# Nanobody edits against a LytTR family regulator

The target was a LytTR family transcriptional regulator from Eubacterium ventriosum.

Target sequence: MLELKDGRKIIINSIVYTTFSGHYVTIFMSDGEQIQTRSTQKDFEKMMESFGQLIPSFKGVMVNLEQVDGIEEDRFRMKDGEFVPISRRKYGEVKKQYTDFLMKKLMEKEET

Starting nanobody, numbered sequentially along the chain: EVQLVESGGGLVQAGGSLRLSCVASGITSGYQVRAWYRQPPGNERDWVATIGRFITDYADSVKGRFTVSRDNAKNTLYLQMNSLEPEDTATYYCWDFRNKIWGQGTLVTVSS

This is the structural model for those sequences.
């Protein structure tokens, strides 16, 4: 559960991706709603990364790895049909983060 | 309930142009990823184009000839088809990734 500065509460797994512009972050929810909150990009990214499933993808955009169906070429294929670019500079790092996330999920499933 | 209605199909001479429309009605919230598909006579439904928030993408067979766009105020998705060829003959369908629904289709016939 993420709590915004204005007291609104958001289920982390319901976040698909976020975008940053100006002084605002837009949070795109799995039900199609958009939630905007004021934050610096640095502060928001640090907070989101602490949950362990949201990572930066490209230019101010973070994706929720729980909402990714796969990687095609240089982009994420999202469960909602969206494609989100992956920064060329960060591609190796982002791909590693995704594969590590998948391996962690597989190991958790086998332990149960 | 979301409904998709395609229109703008018809008979056109090879080399000609058509603009298809897909009007969405019903309760929609937030952004939806939309796509065009087509089904040639006697064949399976093929992907044509997808328009998302970050990436607009096309099948190789239509690149440079077709352009997908949207008018959010009218809840309408467009497909501009130029330099039409007989092989473009098909029923064209609109797809909504969030609601997982098809329109009823609009027939395009390209004569030589």
């Amino acid at each position: 559960m993420l709590e915004l500065k204005d007291g609104r509460k958001i289920i982390i797994n319901s976040i698909v991706y976020t975008t940053f512009s100006g002084h605002y972050v837009t949070i795109f929810m799995s039900d199609g709603e958009q939630i905007q909150t004021r934050s610096t990009q640095k502060d928001f990214e640090k907070m989101m990364e602490s949950f362990g499933q949201l990572i930066p993808s490209f230019k101010g955009v973070m994706v929720n790895l729980e909402q990714v169906d796969g990687i095609e070429e240089d982009r994420f294929r999202m469960k909602d049909g969206e494609f989100v670019p992956i920064s060329r500079r960060k591609y190796g790092e982002v791909k590693k983060q995704y594969t590590d996330f998948l391996m962690k999920k597989l190991m958790e499933k086998e332990e149960t | 309930e979301v409904q998709l209605v395609e229109s703008g199909g018809g008979l056109v001479q090879a080399g000609g142009s058509l603009r298809l429309s897909c009007v969405a009605s019903g309760i929609t919230s937030g952004y939806q990823v939309r796509a065009w598909y087509r089904q040639p006579p006697g064949n399976e439904r093929d992907w044509v184009a997808t328009i998302g928030r970050f990436i607009t993408d096309y099948a190789d067979s239509v690149k440079g000839r077709f352009t997908v766009s949207r008018d959010n105020a009218k809840n309408t998705l467009y497909l501009q088809m130029n330099s039409l060829e007989p092989e473009d003959t098909a029923t064209y369908y609109c797809w909504d990734f969030r609601n997982k629904i098809w329109g009823q289709g609009t027939l395009v016939t390209v004569s030589s």

All structures and changes in binding described here were computed, not measured.

Mutant 1 made the edits R53P/I55K/R98H. In CDR2, R53 had hydrogen-bonded to target Y17 and, through its backbone, to target E82, while I55 lay against target R75, F83 and P85. In CDR3, R98 touched target D31 and G32. The mutant ranked far below the start and could not be placed reliably. Proline lacks a backbone NH and a polar side chain, so it may have removed both hydrogen bonds.

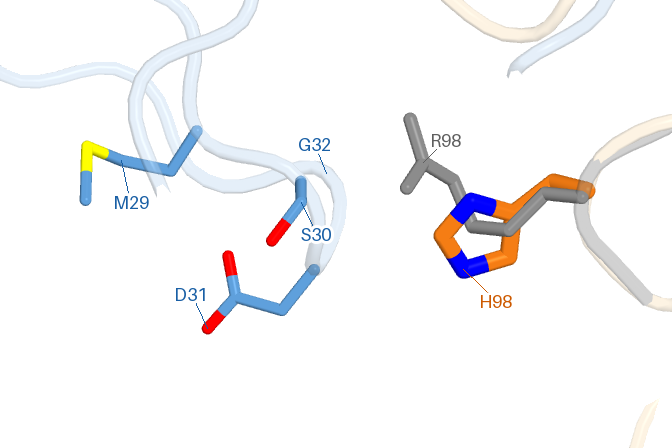
R98H overlaid on the earlier pose near target S30, D31 and G32, with the old side chain gray, the new one orange and target residues blue. Each close-up shows one of several predicted models, with close polar atoms joined by dashes; the discussion ignores those that don't recur across predictions.

Mutant 2 carried S29P/G52I/F54S. Binder S29 in CDR1 had grazed target G32 and E33, and G52 had grazed target E82. F54 in CDR2 sat among target Y17, T19, F58, V61, E82, V84 and P85. Predicted affinity decreased sharply, with no dependable pose. Serine probably left that largely hydrophobic pocket unfilled, though the other edits may have contributed.

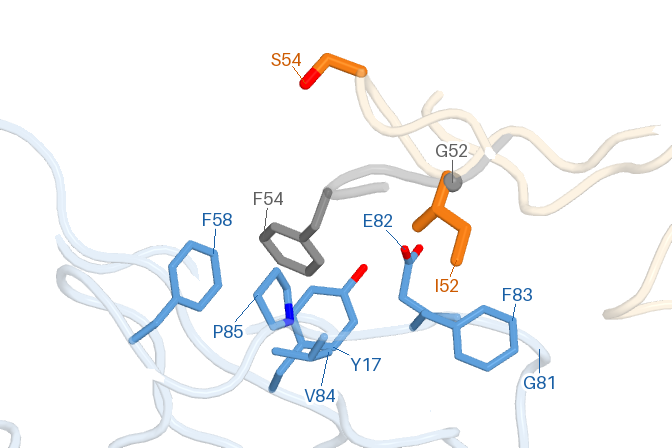
F54S and G52I overlaid on the earlier pose near target Y17, F58, E82 and V84.

Mutant 3 combined R53I/F54S/F97K, changing the binder's partner for target Y17, its pocket residue, and the CDR3 ring resting on target D80 and G81. It ranked much lower, and its placement was uncertain. Losing a hydrogen-bonding side chain and two aromatic rings at once was a plausible cause.

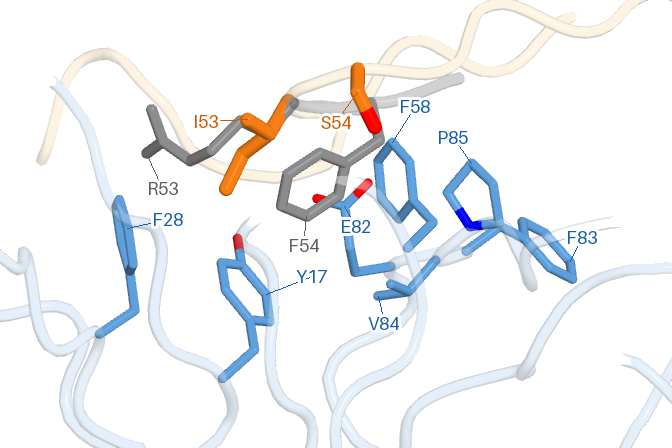
F54S and R53I overlaid on the earlier pose near target Y17, F28, F58 and V84.

Mutant 4 introduced G52H/R53Y/R98N. Binder G52 had lain close to target E82, R53 against target Y17 and F28, and R98 against target D31 and G32. Predicted affinity decreased greatly, and no clear binding mode emerged. Two adjacent rings may have crowded the CDR2 loop.

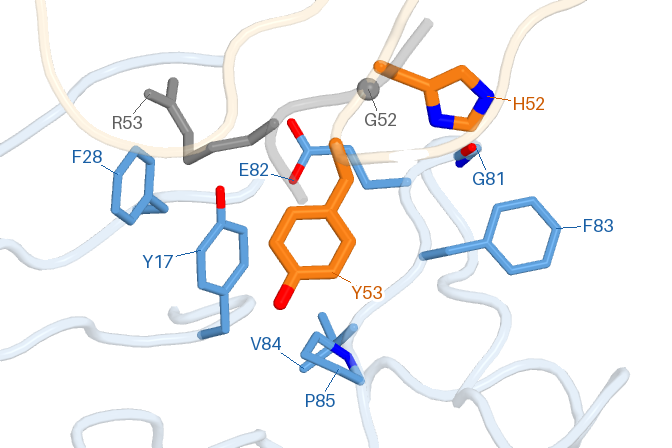
R53Y and G52H near target Y17, F28 and E82.

Mutant 5 was R53W/I55P/F97L. The old residues had touched target Y17 and F28, target R75, F83 and P85, and target D80 and G81, respectively. This mutant also ranked far lower, without a trustworthy pose. A bulky tryptophan and a rigid proline on either side of binder F54 could have disturbed its seating.

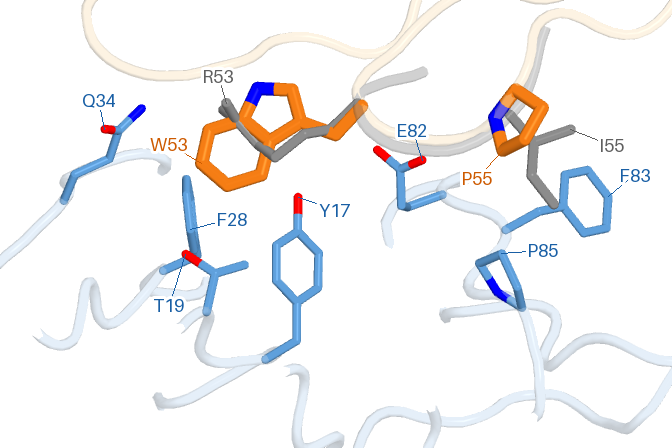
R53W and I55P overlaid on the earlier pose near target Y17, F28, F83 and P85.

Mutant 6 brought together D57N/F97S/R98K. Binder D57 in CDR2 had formed a salt bridge with target R75, while F97 and R98 supplied the CDR3 contacts. Predicted affinity decreased, and the pose was unresolved. Neutral asparagine cannot keep a salt bridge, and serine offers little packing surface, so either could have mattered. The start remained the running best.

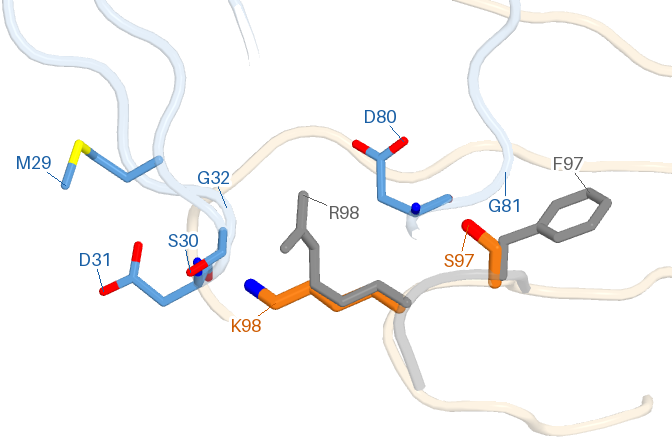
R98K and F97S overlaid on the earlier pose near target D31, G32, D80 and G81.

Mutant 7 paired Y31W/R53N. Binder Y31 in CDR1 had only brushed target G32, Q34 and E82, whereas R53 bonded to target Y17 and E82 and packed on target F28. The mutant ranked higher and became the running best. N53 kept both hydrogen bonds but lost the packing, and W31 merely grazed target D31. Binder R34 gained salt bridges with target D80 and E82, and T50 met target F83. Binder V33 lost its contacts, and F54 its backbone bond to target E82. A small amide apparently sufficed at position 53, and the new charge pairs may have helped.

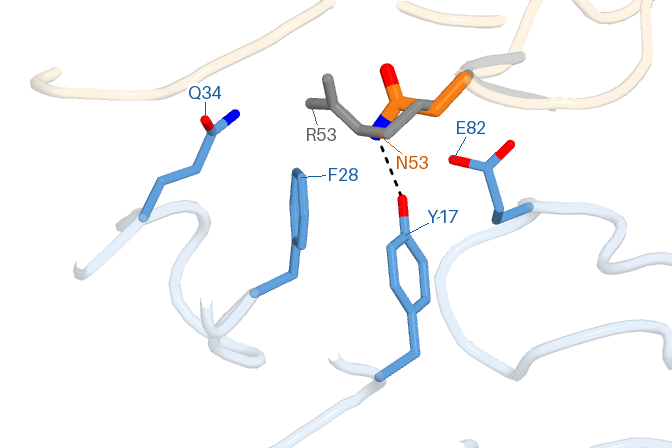
R53N near target Y17, F28, Q34 and E82.

Mutant 8 added G30I/F97K to mutant 7. Binder G30 in CDR1 had made no lasting contact, and F97 had lain on target D80 and G81. Predicted affinity decreased steeply, leaving no reliable pose. A positive charge near target D80 may have been a poor substitute for the ring, or isoleucine may have strained CDR1.

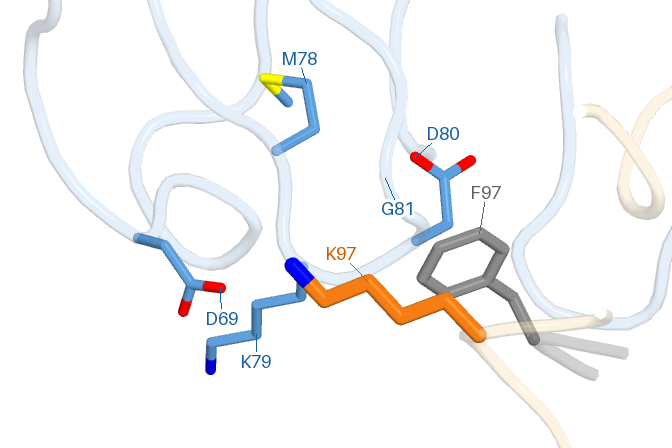
F97K near target K79, D80 and G81.

Mutant 9 contained T50D/F97L/R98H. Binder T50 had packed on target F83, F97 on target D80 and G81, and R98 on target D31. It ranked lower than the running best. The pose shifted, with H98 hydrogen-bonding to the backbone of target S30, D31 and G32, and binder W31 and V33 gaining packing. However, D50 left the target, L97 kept only target G81, and binder R34 lost its salt bridges. Those losses seemingly outweighed the gains.

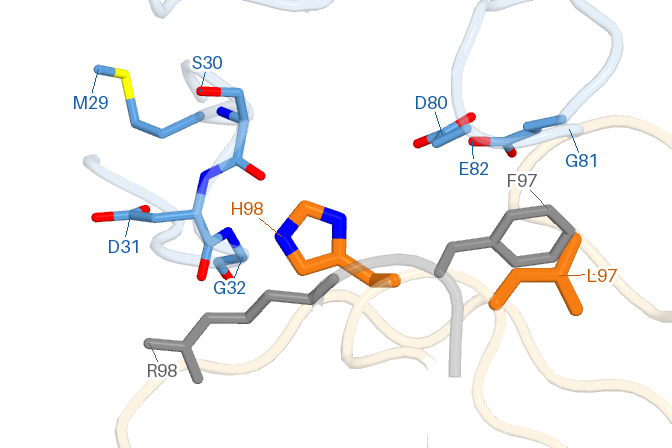
R98H and F97L near target S30, D31, G32 and G81.

Mutant 10, F54Y/F97Y, added a hydroxyl to each of the binder rings, one in the pocket around target V61 and the other over target D80 and G81. Predicted affinity decreased greatly, and the nanobody had no convincing placement. The pocket may lack room or a polar partner for a hydroxyl.

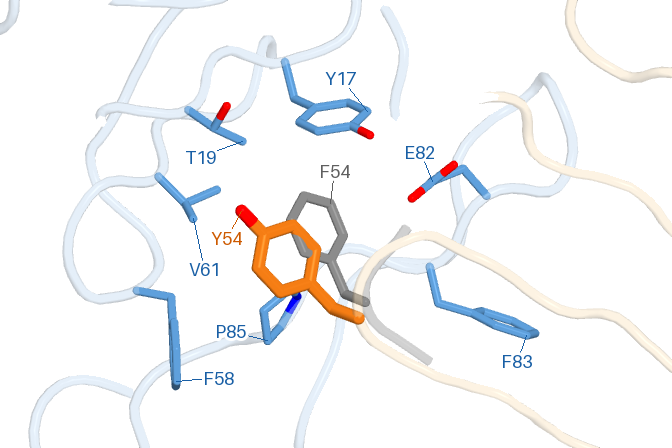
F54Y near target Y17, T19, F58 and V61.

Mutant 11 replaced the same two rings, the pocket residue and the contact with target D80 and G81, through F54M/F97G. It ranked lower. M54 still reached target Y17, V61, V84 and P85, but missed T19, F58 and E82, and G97 made only glancing contact. Binder K100 gained a hydrogen bond to the backbone of target K79, while binder R34 lost its salt bridge to target D80. Methionine seemed to fill the pocket less completely.

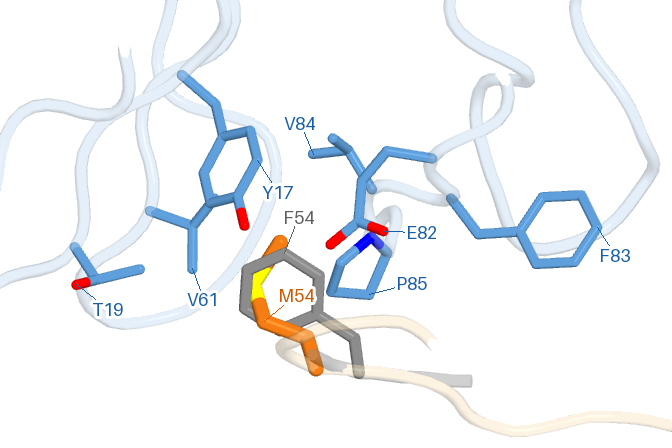
F54M near target Y17, V61, V84 and P85.

Mutant 12 joined F54Y/R98Q, altering the binder's pocket residue and the arginine against target D31. It ranked far below mutant 7, with an uncertain pose. Its similarity to mutant 10 cast suspicion on the shared tyrosine, although losing a positive charge beside an aspartate could also have hurt.

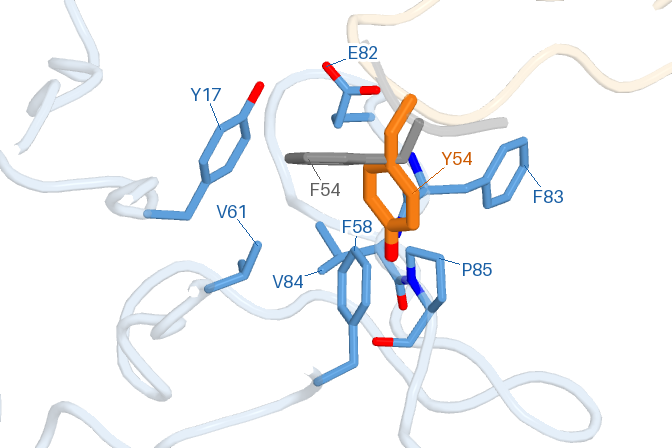
F54Y overlaid on the earlier pose near target Y17, F58, V61 and V84.

Mutant 13 applied W31Y/V33A/N53Q. Binder W31 had skimmed target D31, V33 in CDR1 had no persistent contact, and N53 bonded to target Y17 and E82. Predicted affinity increased greatly, making this the running best. In a shifted pose, the restored Y31 packed on target Q34, and A33 on target E82 and F83. Q53 kept both hydrogen bonds and reached target F28. Binder F97 gained target F83, and R98 gained a bond to the backbone of target S30 and packing on target D80. The longer amide and smaller alanine perhaps allowed a closer fit together. Binder R34's salt bridges and T50's contact disappeared, suggesting that neither was essential.

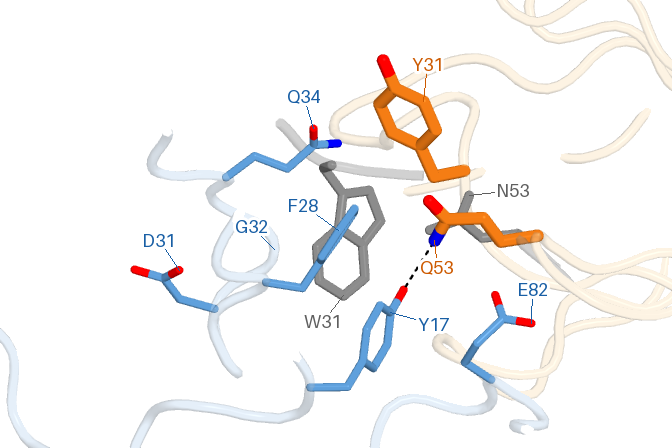
N53Q and W31Y near target Y17, F28, Q34 and E82.

Mutant 14 added G52N/F54L/R98K to mutant 13. Binder G52 had grazed target E82, F54 had filled the pocket, and R98 had bonded to the backbone of target S30 and D31. The mutant ranked much lower. N52 gained hydrogen bonds to target E82 and the backbone of F83, and binder A33 also bonded to target E82, but Q53 lost both of its bonds. L54 missed target T19, F58 and E82, and K98 barely reached the target. The new bonds apparently could not make up for these losses.

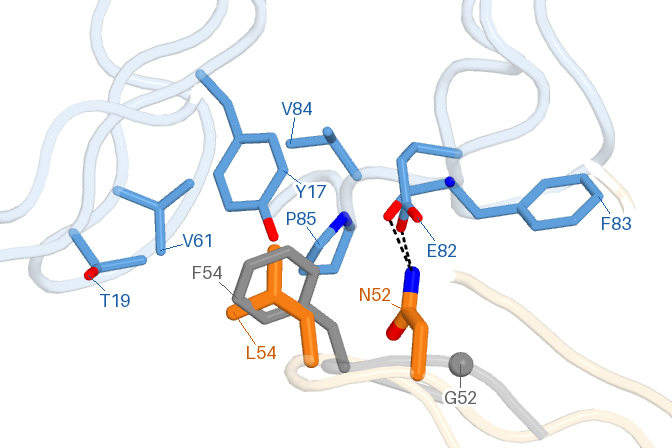
F54L and G52N near target Y17, V61, E82 and F83.

Mutant 15 comprised A33L/G52E/F54Y. Binder A33 had fitted against target E82 and F83, with G52 beside target E82 and F54 in the pocket. Predicted affinity decreased sharply, and no credible pose was found. Crowding by leucine, repulsion between glutamates and a buried hydroxyl were all possible causes.

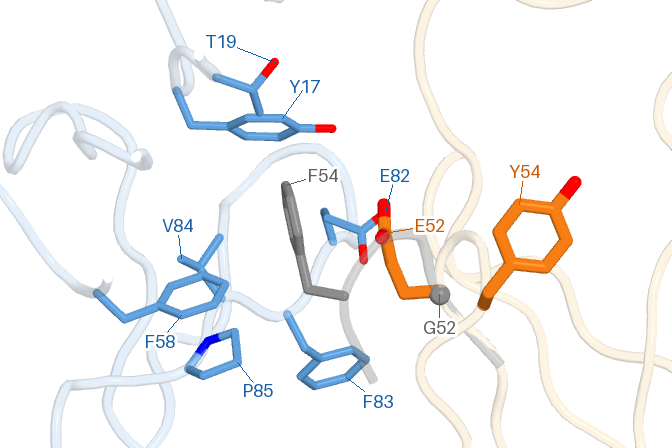
F54Y and G52E overlaid on the earlier pose near target Y17, F58, E82 and F83.

Mutant 16 used Y31G/F54P, replacing the binder rings that lay on target Q34 and in the pocket. It ranked far lower and could not be positioned with confidence. Both edits removed packing surface, and proline may also have distorted CDR2.

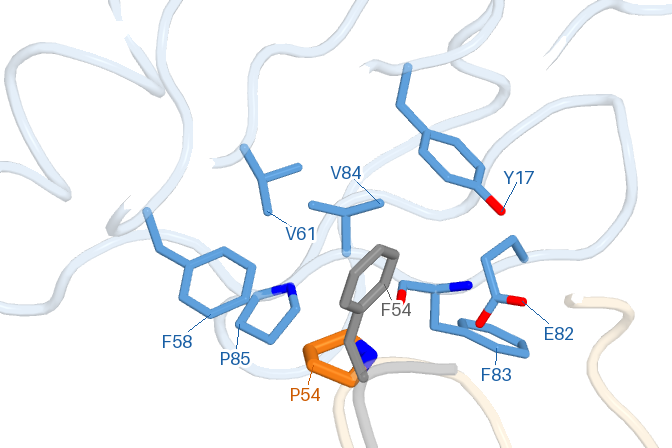
F54P overlaid on the earlier pose near target Y17, F58, V61 and V84.

The best design overall was mutant 13, which differed from the start by V33A/R53Q. It ranked far higher than the start, with moderate confidence in its predicted interface.

Final sequence: EVQLVESGGGLVQAGGSLRLSCVASGITSGYQARAWYRQPPGNERDWVATIGQFITDYADSVKGRFTVSRDNAKNTLYLQMNSLEPEDTATYYCWDFRNKIWGQGTLVTVSS

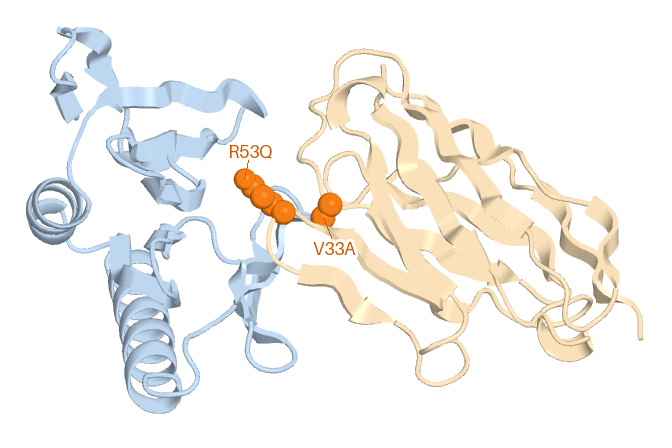
The whole final complex, with the target pale blue, the binder pale orange and the side chains changed by V33A/R53Q as orange spheres.

No edit was tested alone, so the preferences at individual positions remained inferences. The predictions favored an interface centered on CDR2, with phenylalanine at binder position 54 filling the pocket around target Y17, T19, F58, V61, V84 and P85. At binder position 53 they favored an amide, especially glutamine, able to bond to target Y17 and reach F28 while its backbone bonded to target E82. Binder I55 supplied nonpolar packing on target F83 and P85, and D57 a negative charge for target R75.

Around this core, the favored binder had a small A33 against target E82 and F83, Y31 on target Q34, and an aromatic F97 over target G81 and F83. Its long, basic R98 reached target S30, D31 and D80. The predictions disfavored designs that put any side chain at binder position 52, a ring or nonpolar residue at 53, or proline in CDR2, as well as those that replaced F54, F97 or R98, even conservatively.